The starting design was a nanobody that laid its CDR3 loop along a strand of its target, thymidylate synthase (possibly a single domain), while CDR1 and CDR2 reached neighbouring helices. All structures and outcomes here were computed, not measured, and real binding may differ.

The target: MNSKKLESQILDSSVLVAVSEQVSSDIGGEVVILNLKSGVYHGLNEVGARIWSLIQEAKTVQEVKATLLQEYAVEQEQCDREVQELLQQLQAAELIEVKNETFA

The starting nanobody, numbered sequentially along its chain: QVQLQESGGGLVQPGGSLRLSCAASGFLFSGSAMSWVRQAPGEGREWVSDIKGRSGRTFYADSVKGRFTIARDNVKNTLYLLMDSLKSDDTAVYYCARESMLSYVGGGPDYDHWGQGTQVTVSS

Predicted structure:
Amino acid sequence: MNSKKLESQILDSSVLVAVSEQVSSDIGGEVVILNLKSGVYHGLNEVGARIWSLIQEAKTVQEVKATLLQEYAVEQEQCDREVQELLQQLQAAELIEVKNETFA
Amino acid sequence: QVQLQESGGGLVQPGGSLRLSCAASGFLFSGSAMSWVRQAPGEGREWVSDIKGRSGRTFYADSVKGRFTIARDNVKNTLYLLMDSLKSDDTAVYYCARESMLSYVGGGPDYDHWGQGTQVTVSS
């Protein structure tokens, strides 16, 4: 049975917004997040924590990737895969919203 | 596709030394926490050491402290374990593991990728 979860696609042009119903704390370069709606505590390692810090202000996926490419010795393809993986995890954990352009 | 491949294991006498390597690819290695975990025959997995990505801070199990050194080369995307003063109790398969970027709090770090392991045998 194919997954039918209705989550927005994560595109380079997508705008990432951290949900407001959370609190987070930086602990030695890692982050702990409490999702206030679910009551679940999440941890982010140092890469995850850096991405999380970047999206505390709304950012496009492209902007996040560009920043990481400047900060890490990593190839474009590796950066793309890791950013996509984390963002999908954050979306599934209901810690971010992914906003794509909507035209009226 | 995250890949982790250990090497450098072998047979060594007590008091000997080995250097284990873990070649890593397919992820942001320099920002990822990495660990060595070992498993002796018939035993559960035992954490040995970890190294944080950005800070580079290292942590060791009491059983290896002062004898083992964890290190990383973020240019070559390689994790190392330098093992000195080896004892028969160090005999195990040694695994390289990557800490998950996102985890649930309430336990130690979750490992989302493991290497195949390399055998270290210390025989008297």

Binder Met101, Ser103 and Val105 paired backbone to backbone with target Asn45, Gly43 and Tyr41. Binder Leu28 and Leu102 rested on largely hydrophobic patches. Salt bridges joined binder Lys52 to target Glu30, and binder Arg98 to target Glu82 and Glu85.

## Mutant 1

Carrying Lys52→Asn, the binder matched the starting design in predicted affinity. Short, neutral asparagine gave up the salt bridge to target Glu30, while binder Ser103 gained a hydrogen bond to the backbone of target Gly43. The bridge seemed dispensable, but the starting design stayed.

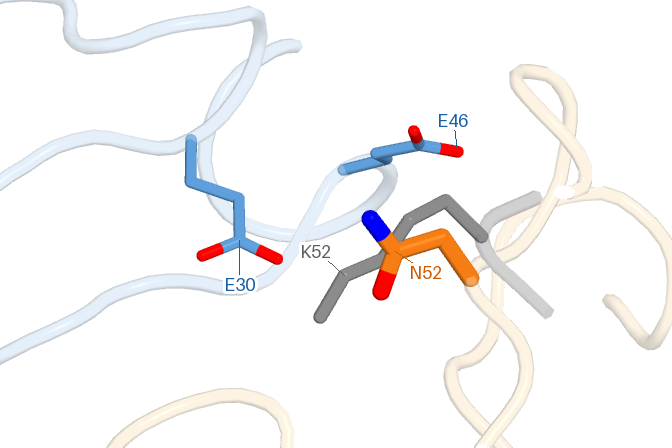
Lys52→Asn near target Glu30 and Glu46, with the old side chain gray, the new one orange and target residues blue. These views use one predicted model apiece and draw its polar contacts as dashes; the discussion ignores those that don't recur across predictions.

## Mutant 2

For Lys52→Tyr/Ser100→Tyr/Met101→Gln/Ser103→Leu, the prediction was a loss of affinity relative to the start. The mutant could not be placed reliably. Binder Met101 had nestled among target Asn45, Val47, Glu82, Glu85 and Leu86, so polar glutamine was one suspect among four.

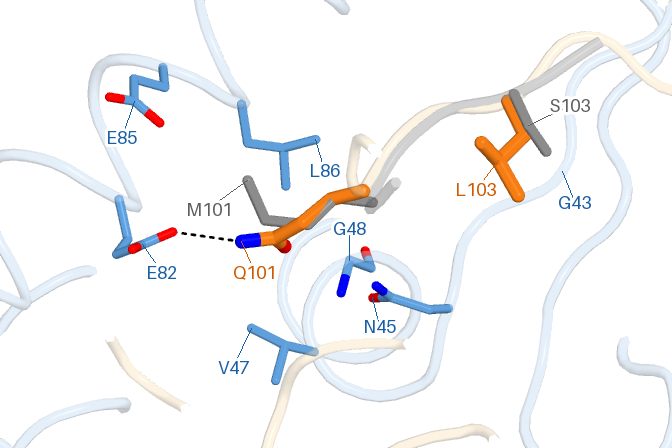
Met101→Gln and Ser103→Leu near target Gly43, Asn45 and Leu86.

## Mutant 3

Introducing Met101→Asp into the starting design lowered its predicted affinity. No dependable pose emerged, and this time one mutation was responsible. Aspartate would bring a negative charge beside target Glu82 and Glu85, and probably could not replace methionine's hydrophobic packing.

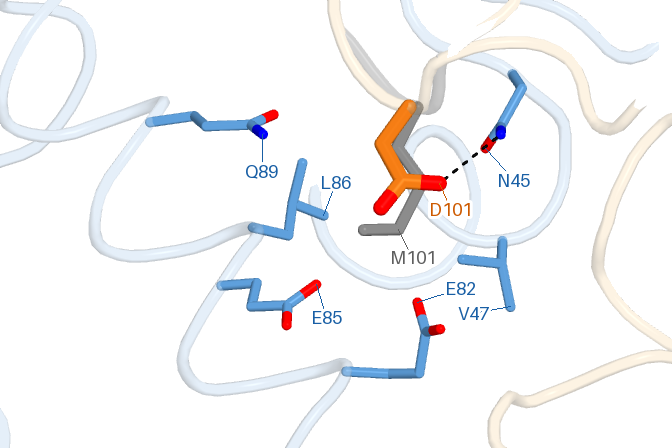
Met101→Asp near target Glu82, Glu85 and Leu86.

## Mutant 4

With Glu99→Lys/Met101→Pro, the modelled interaction was weaker than the starting one. Its geometry was uncertain. Lysine might have relieved repulsion from target Glu30, but proline lacks an amide hydrogen and plausibly disrupted backbone pairing with target Asn45.

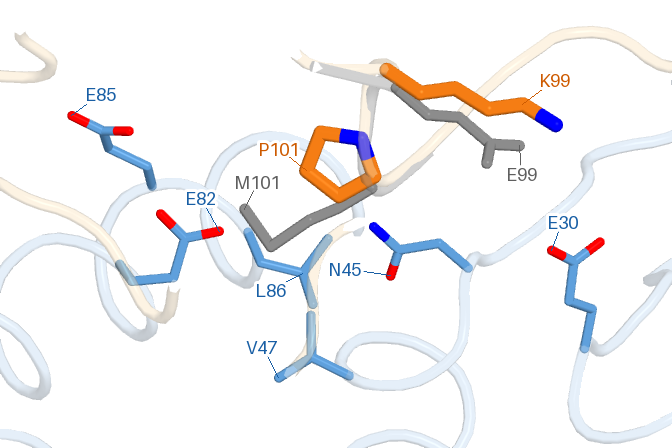
Glu99→Lys and Met101→Pro near target Glu30 and Asn45.

## Mutant 5

For Leu28→Ile/Ala33→Ser, the predicted outcome was a gain of affinity, making this the best design so far. Isoleucine kept leucine's contacts with target Val47, Val74 and Glu82 and added Tyr72, perhaps because its branching fitted better. Binder Ser33 only grazed the target, while binder Ser103 gained a hydrogen bond to target Gly43. Both mutations went forward, their contributions unresolved.

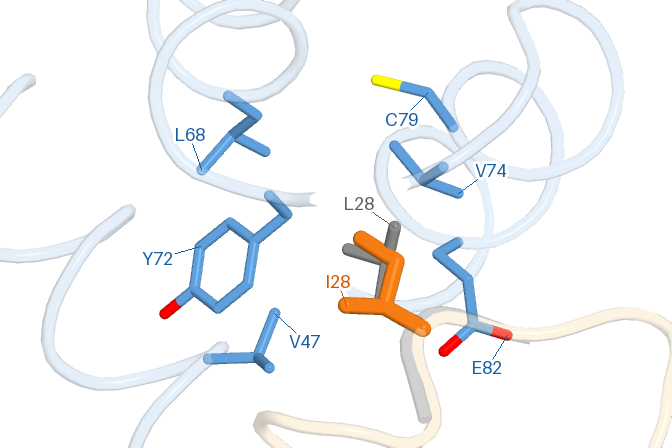
Leu28→Ile among target Val47, Tyr72 and Val74.

## Mutant 6

Adding Ser30→Arg/Ser100→Thr to that design lowered its computed affinity. Arginine lay against target Tyr72, which serine had only brushed, and hydrogen-bonded to the backbone of target Glu71. Threonine remained peripheral. Binder Leu102 gained a backbone hydrogen bond to target Gln89, but binder Phe27 lost its packing against target Glu82. The new contacts apparently did not cover the cost.

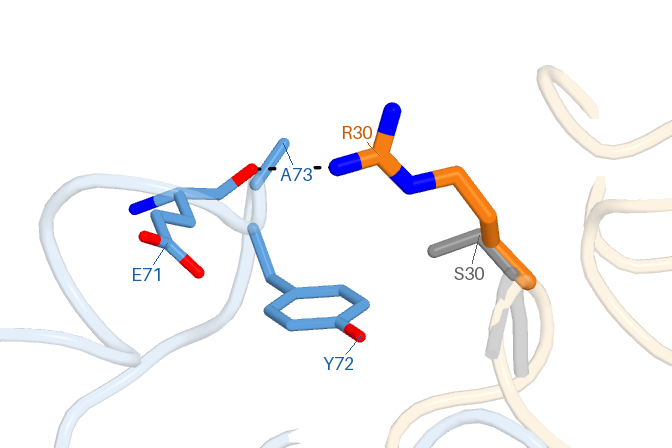
Ser30→Arg beside target Glu71 and Tyr72.

## Mutant 7

Carrying Arg98→Val/Met101→Phe/Asp112→Lys/His113→Asn, the nanobody was predicted to bind far more weakly than the best design so far. It found no convincing placement. Valine could not keep the salt bridges to target Glu82 and Glu85, and rigid phenylalanine may have crowded methionine's site, outweighing any benefit of a positive charge near target Glu85.

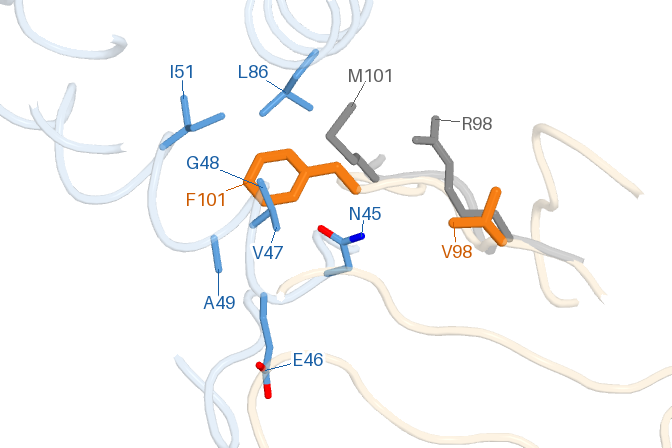
Met101→Phe and Arg98→Val, laid onto the earlier design's pose, with target Asn45, Val47 and Leu86.

## Mutant 8

For Ser55→Gly, the prediction was higher affinity, and this became the best design so far. Serine had made a backbone hydrogen bond to target Glu46, whereas glycine made no lasting contact, so the contacts did not explain the gain. Perhaps glycine let CDR2 turn with less strain.

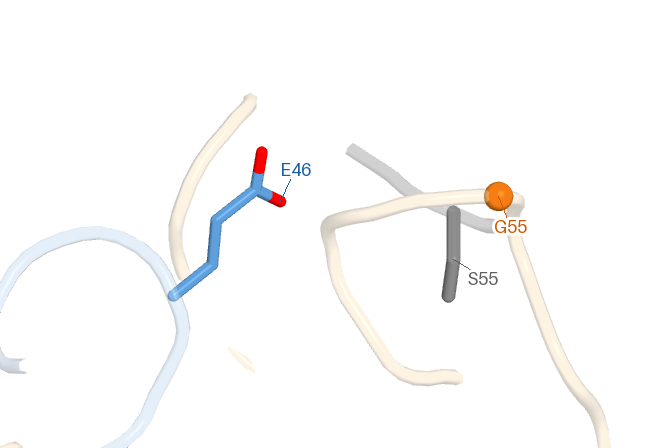
Ser55→Gly near target Glu46.

## Mutant 9

Introducing Ile28→Leu/Met101→Gln/Ser103→Gly/Val105→Pro sharply lowered that design's expected affinity. The pose was unreliable. All three CDR3 residues that paired with the target's backbone had changed, and flexible glycine and kinked proline probably suited that extended arrangement poorly.

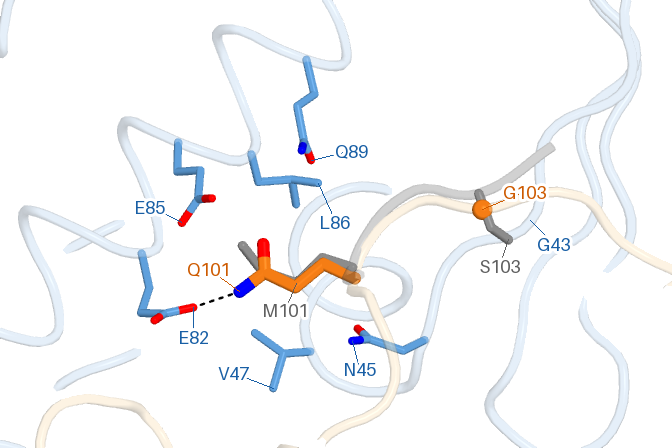
Met101→Gln and Ser103→Gly near target Gly43 and Asn45.

## Mutant 10

With Arg54→Ser/Ser100→Thr, predicted binding was about level with the best design so far, which was retained. Serine kept the backbone hydrogen bond to target Glu46 and traded arginine's packing for a side-chain hydrogen bond, possibly an even exchange. Threonine hardly touched the target, and binder Lys52 regained its salt bridge to target Glu30.

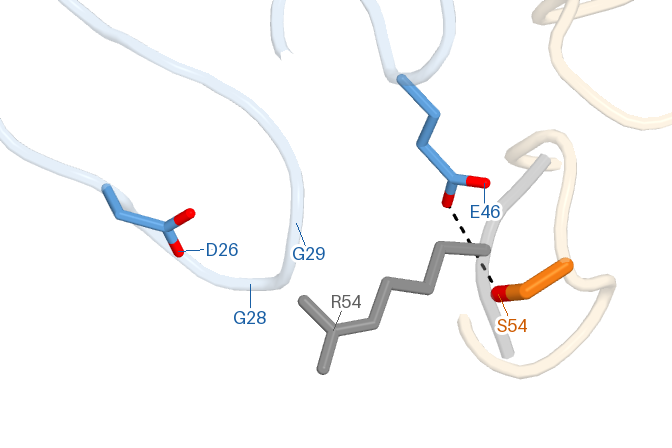
Arg54→Ser near target Asp26 and Glu46.

## Mutant 11

For Gly31→His/Lys52→Ser, the computed outcome was a large loss of affinity against the best design so far. Histidine leaned on target Val47 and Tyr72, but glycine's backbone hydrogen bond to that valine vanished. Serine lost lysine's packing against target Glu30. Since asparagine had been tolerated at binder position 52, histidine was the likelier cause.

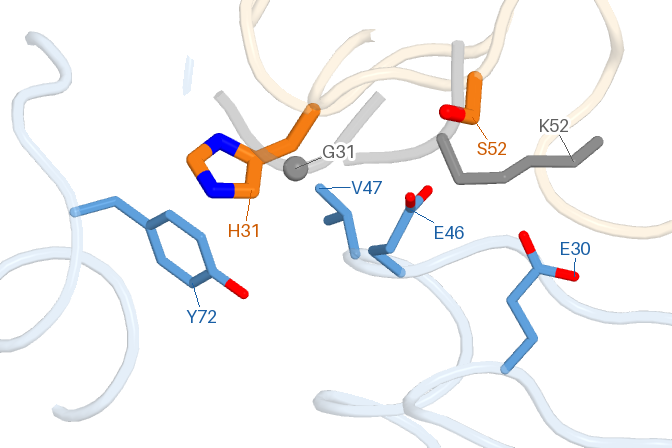
Gly31→His and Lys52→Ser near target Glu30, Val47 and Tyr72.

## Mutant 12

Putting Phe27→His/Ile28→Met/Ser103→Val/Tyr104→Phe into the best design so far reduced its predicted affinity. Histidine gave up packing against target Glu82. Methionine reached target Leu68 and Cys79 but left Tyr72 and Glu82. Valine kept backbone pairing with target Gly43 without serine's extra hydrogen bond, and phenylalanine still covered target Val40. Any of these losses could have mattered.

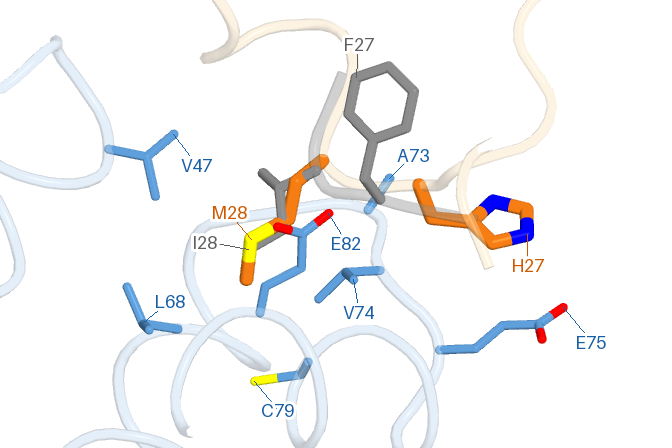
Ile28→Met and Phe27→His near target Leu68, Val74, Cys79 and Glu82.

## Mutant 13

Carrying Phe27→Met/Gly31→Ala/Ser32→Thr/Leu102→Val, the binder formed a far weaker predicted interaction than the best design so far. No trustworthy pose was available. Binder Leu102 had spanned target His42, Leu44, Gln89 and Leu90, and valine may have fallen short, although the CDR1 mutations could equally have contributed.

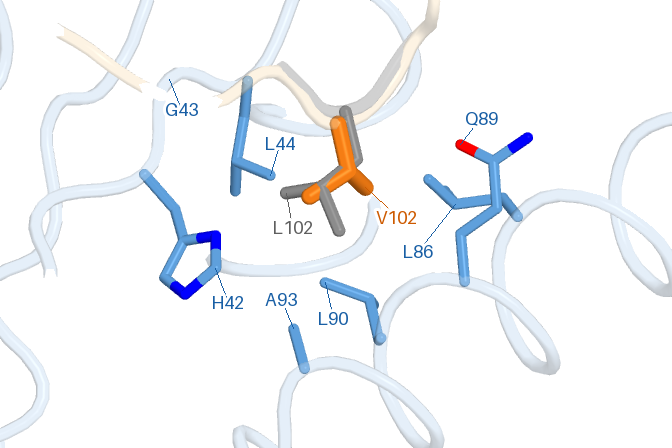
Leu102→Val near target His42, Leu44, Gln89 and Leu90.

## Mutant 14

For Ile28→Trp/Arg98→Asn/Met101→Asn/Ser103→Asn, the prediction was a steep fall in affinity from the best design so far. Tryptophan kept isoleucine's partners and added target Leu68 and Cys79. However, the binder lost Arg98's salt bridges, Met101's packing, Ser103's side-chain hydrogen bond and Gly31's backbone bond. CDR3's backbone pairing survived, suggesting that it was insufficient alone.

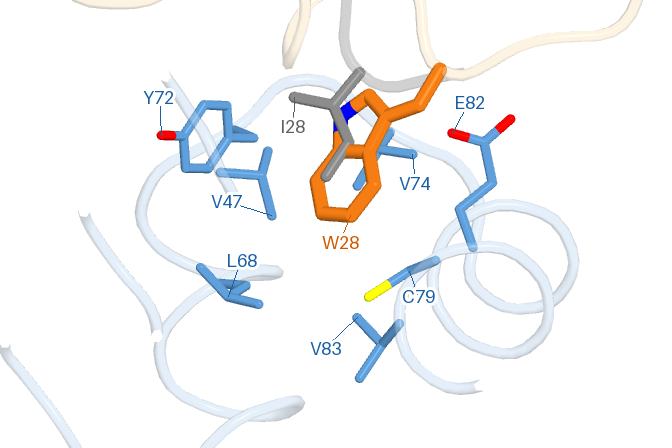
Ile28→Trp among target Val47, Leu68, Tyr72 and Cys79.

## Mutant 15

Introducing Ser30→Arg/Arg54→Ser/Tyr104→Ile/Gly107→Glu raised predicted affinity above the best design so far, and all four went forward. Arginine again engaged target Glu71 and Tyr72, and serine hydrogen-bonded to target Glu46. Isoleucine replaced tyrosine against target Val40, while glutamate, like glycine, made no stable contact. Binder Met101 regained packing against target Val47, and binder Lys52 loosened from target Glu30.

The first two mutations had each brought no gain alongside Ser100→Thr, so the benefit may have come from the combination or from the other two.

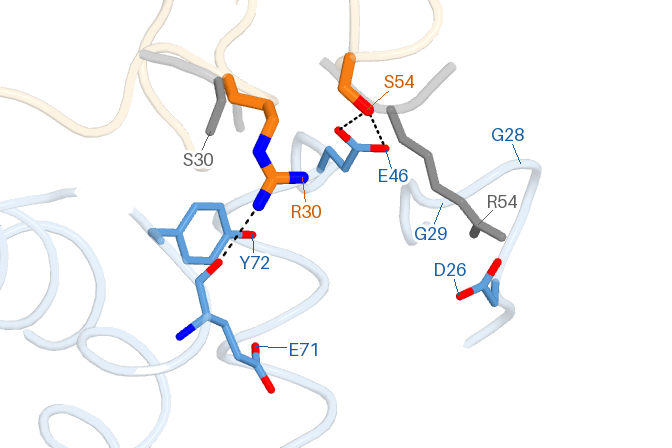
Arg54→Ser and Ser30→Arg near target Glu46, Glu71 and Tyr72.

## Mutant 16

With Gly26→Tyr/Ser32→Gly/Lys52→Arg/Ile104→Val, the modelled interaction was weaker than that of the best design so far. Binder Tyr26 gained a backbone hydrogen bond to target Arg81, binder positions 32 and 52 stayed marginal, and valine still met target Val40. Binder Arg57, however, lost a salt bridge to target Glu30, one possible cause.

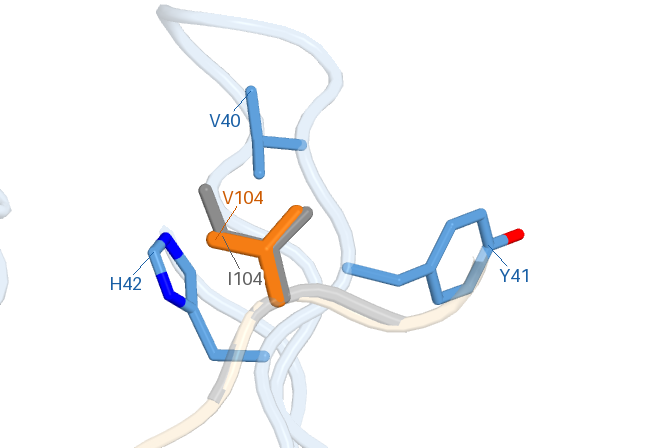
Ile104→Val beside target Val40, Tyr41 and His42.

## What the predictions favored

The best design overall was mutant 15, carrying Leu28→Ile/Ser30→Arg/Ala33→Ser/Arg54→Ser/Ser55→Gly/Tyr104→Ile/Gly107→Glu. Its interface was confidently modelled, and its predicted binding far exceeded the starting design's.

Its sequence: QVQLQESGGGLVQPGGSLRLSCAASGFIFRGSSMSWVRQAPGEGREWVSDIKGSGGRTFYADSVKGRFTIARDNVKNTLYLLMDSLKSDDTAVYYCARESMLSIVGEGPDYDHWGQGTQVTVSS

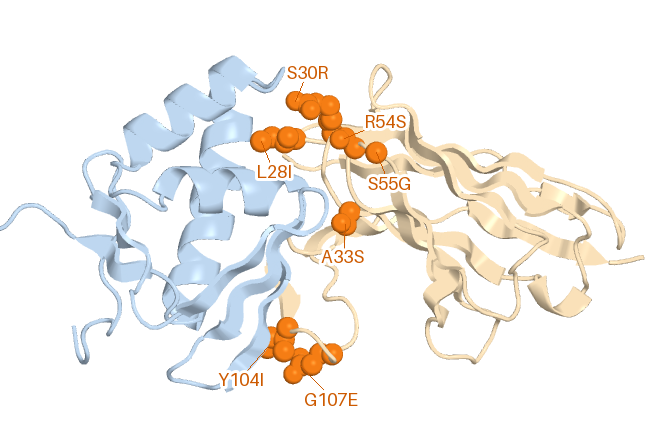
The final complex, with the target pale blue, the binder pale orange and side chains that differ from the start as orange spheres.

The predictions favored an extended CDR3 whose positions 101, 103 and 105 paired with the target's backbone. Flexible, hydrophobic methionine at 101 had the clearest support. Leucine at 102, serine's hydroxyl at 103 and arginine at 98, facing target Glu82 and Glu85, also appeared useful, though none was tested alone. Binder position 104 could cover target Val40 with an aromatic or aliphatic side chain.

In the other binder loops, the favored combination had phenylalanine at 27, branched isoleucine at 28, glycine at 31 and 55, and hydrogen-bonding arginine and serine at 30 and 54, those last two depending on context. The predictions argued against aspartate at 101 and, less directly, against other replacements there, proline in the paired stretch, bulk at 31, shortening 102 and removing the charge at 98.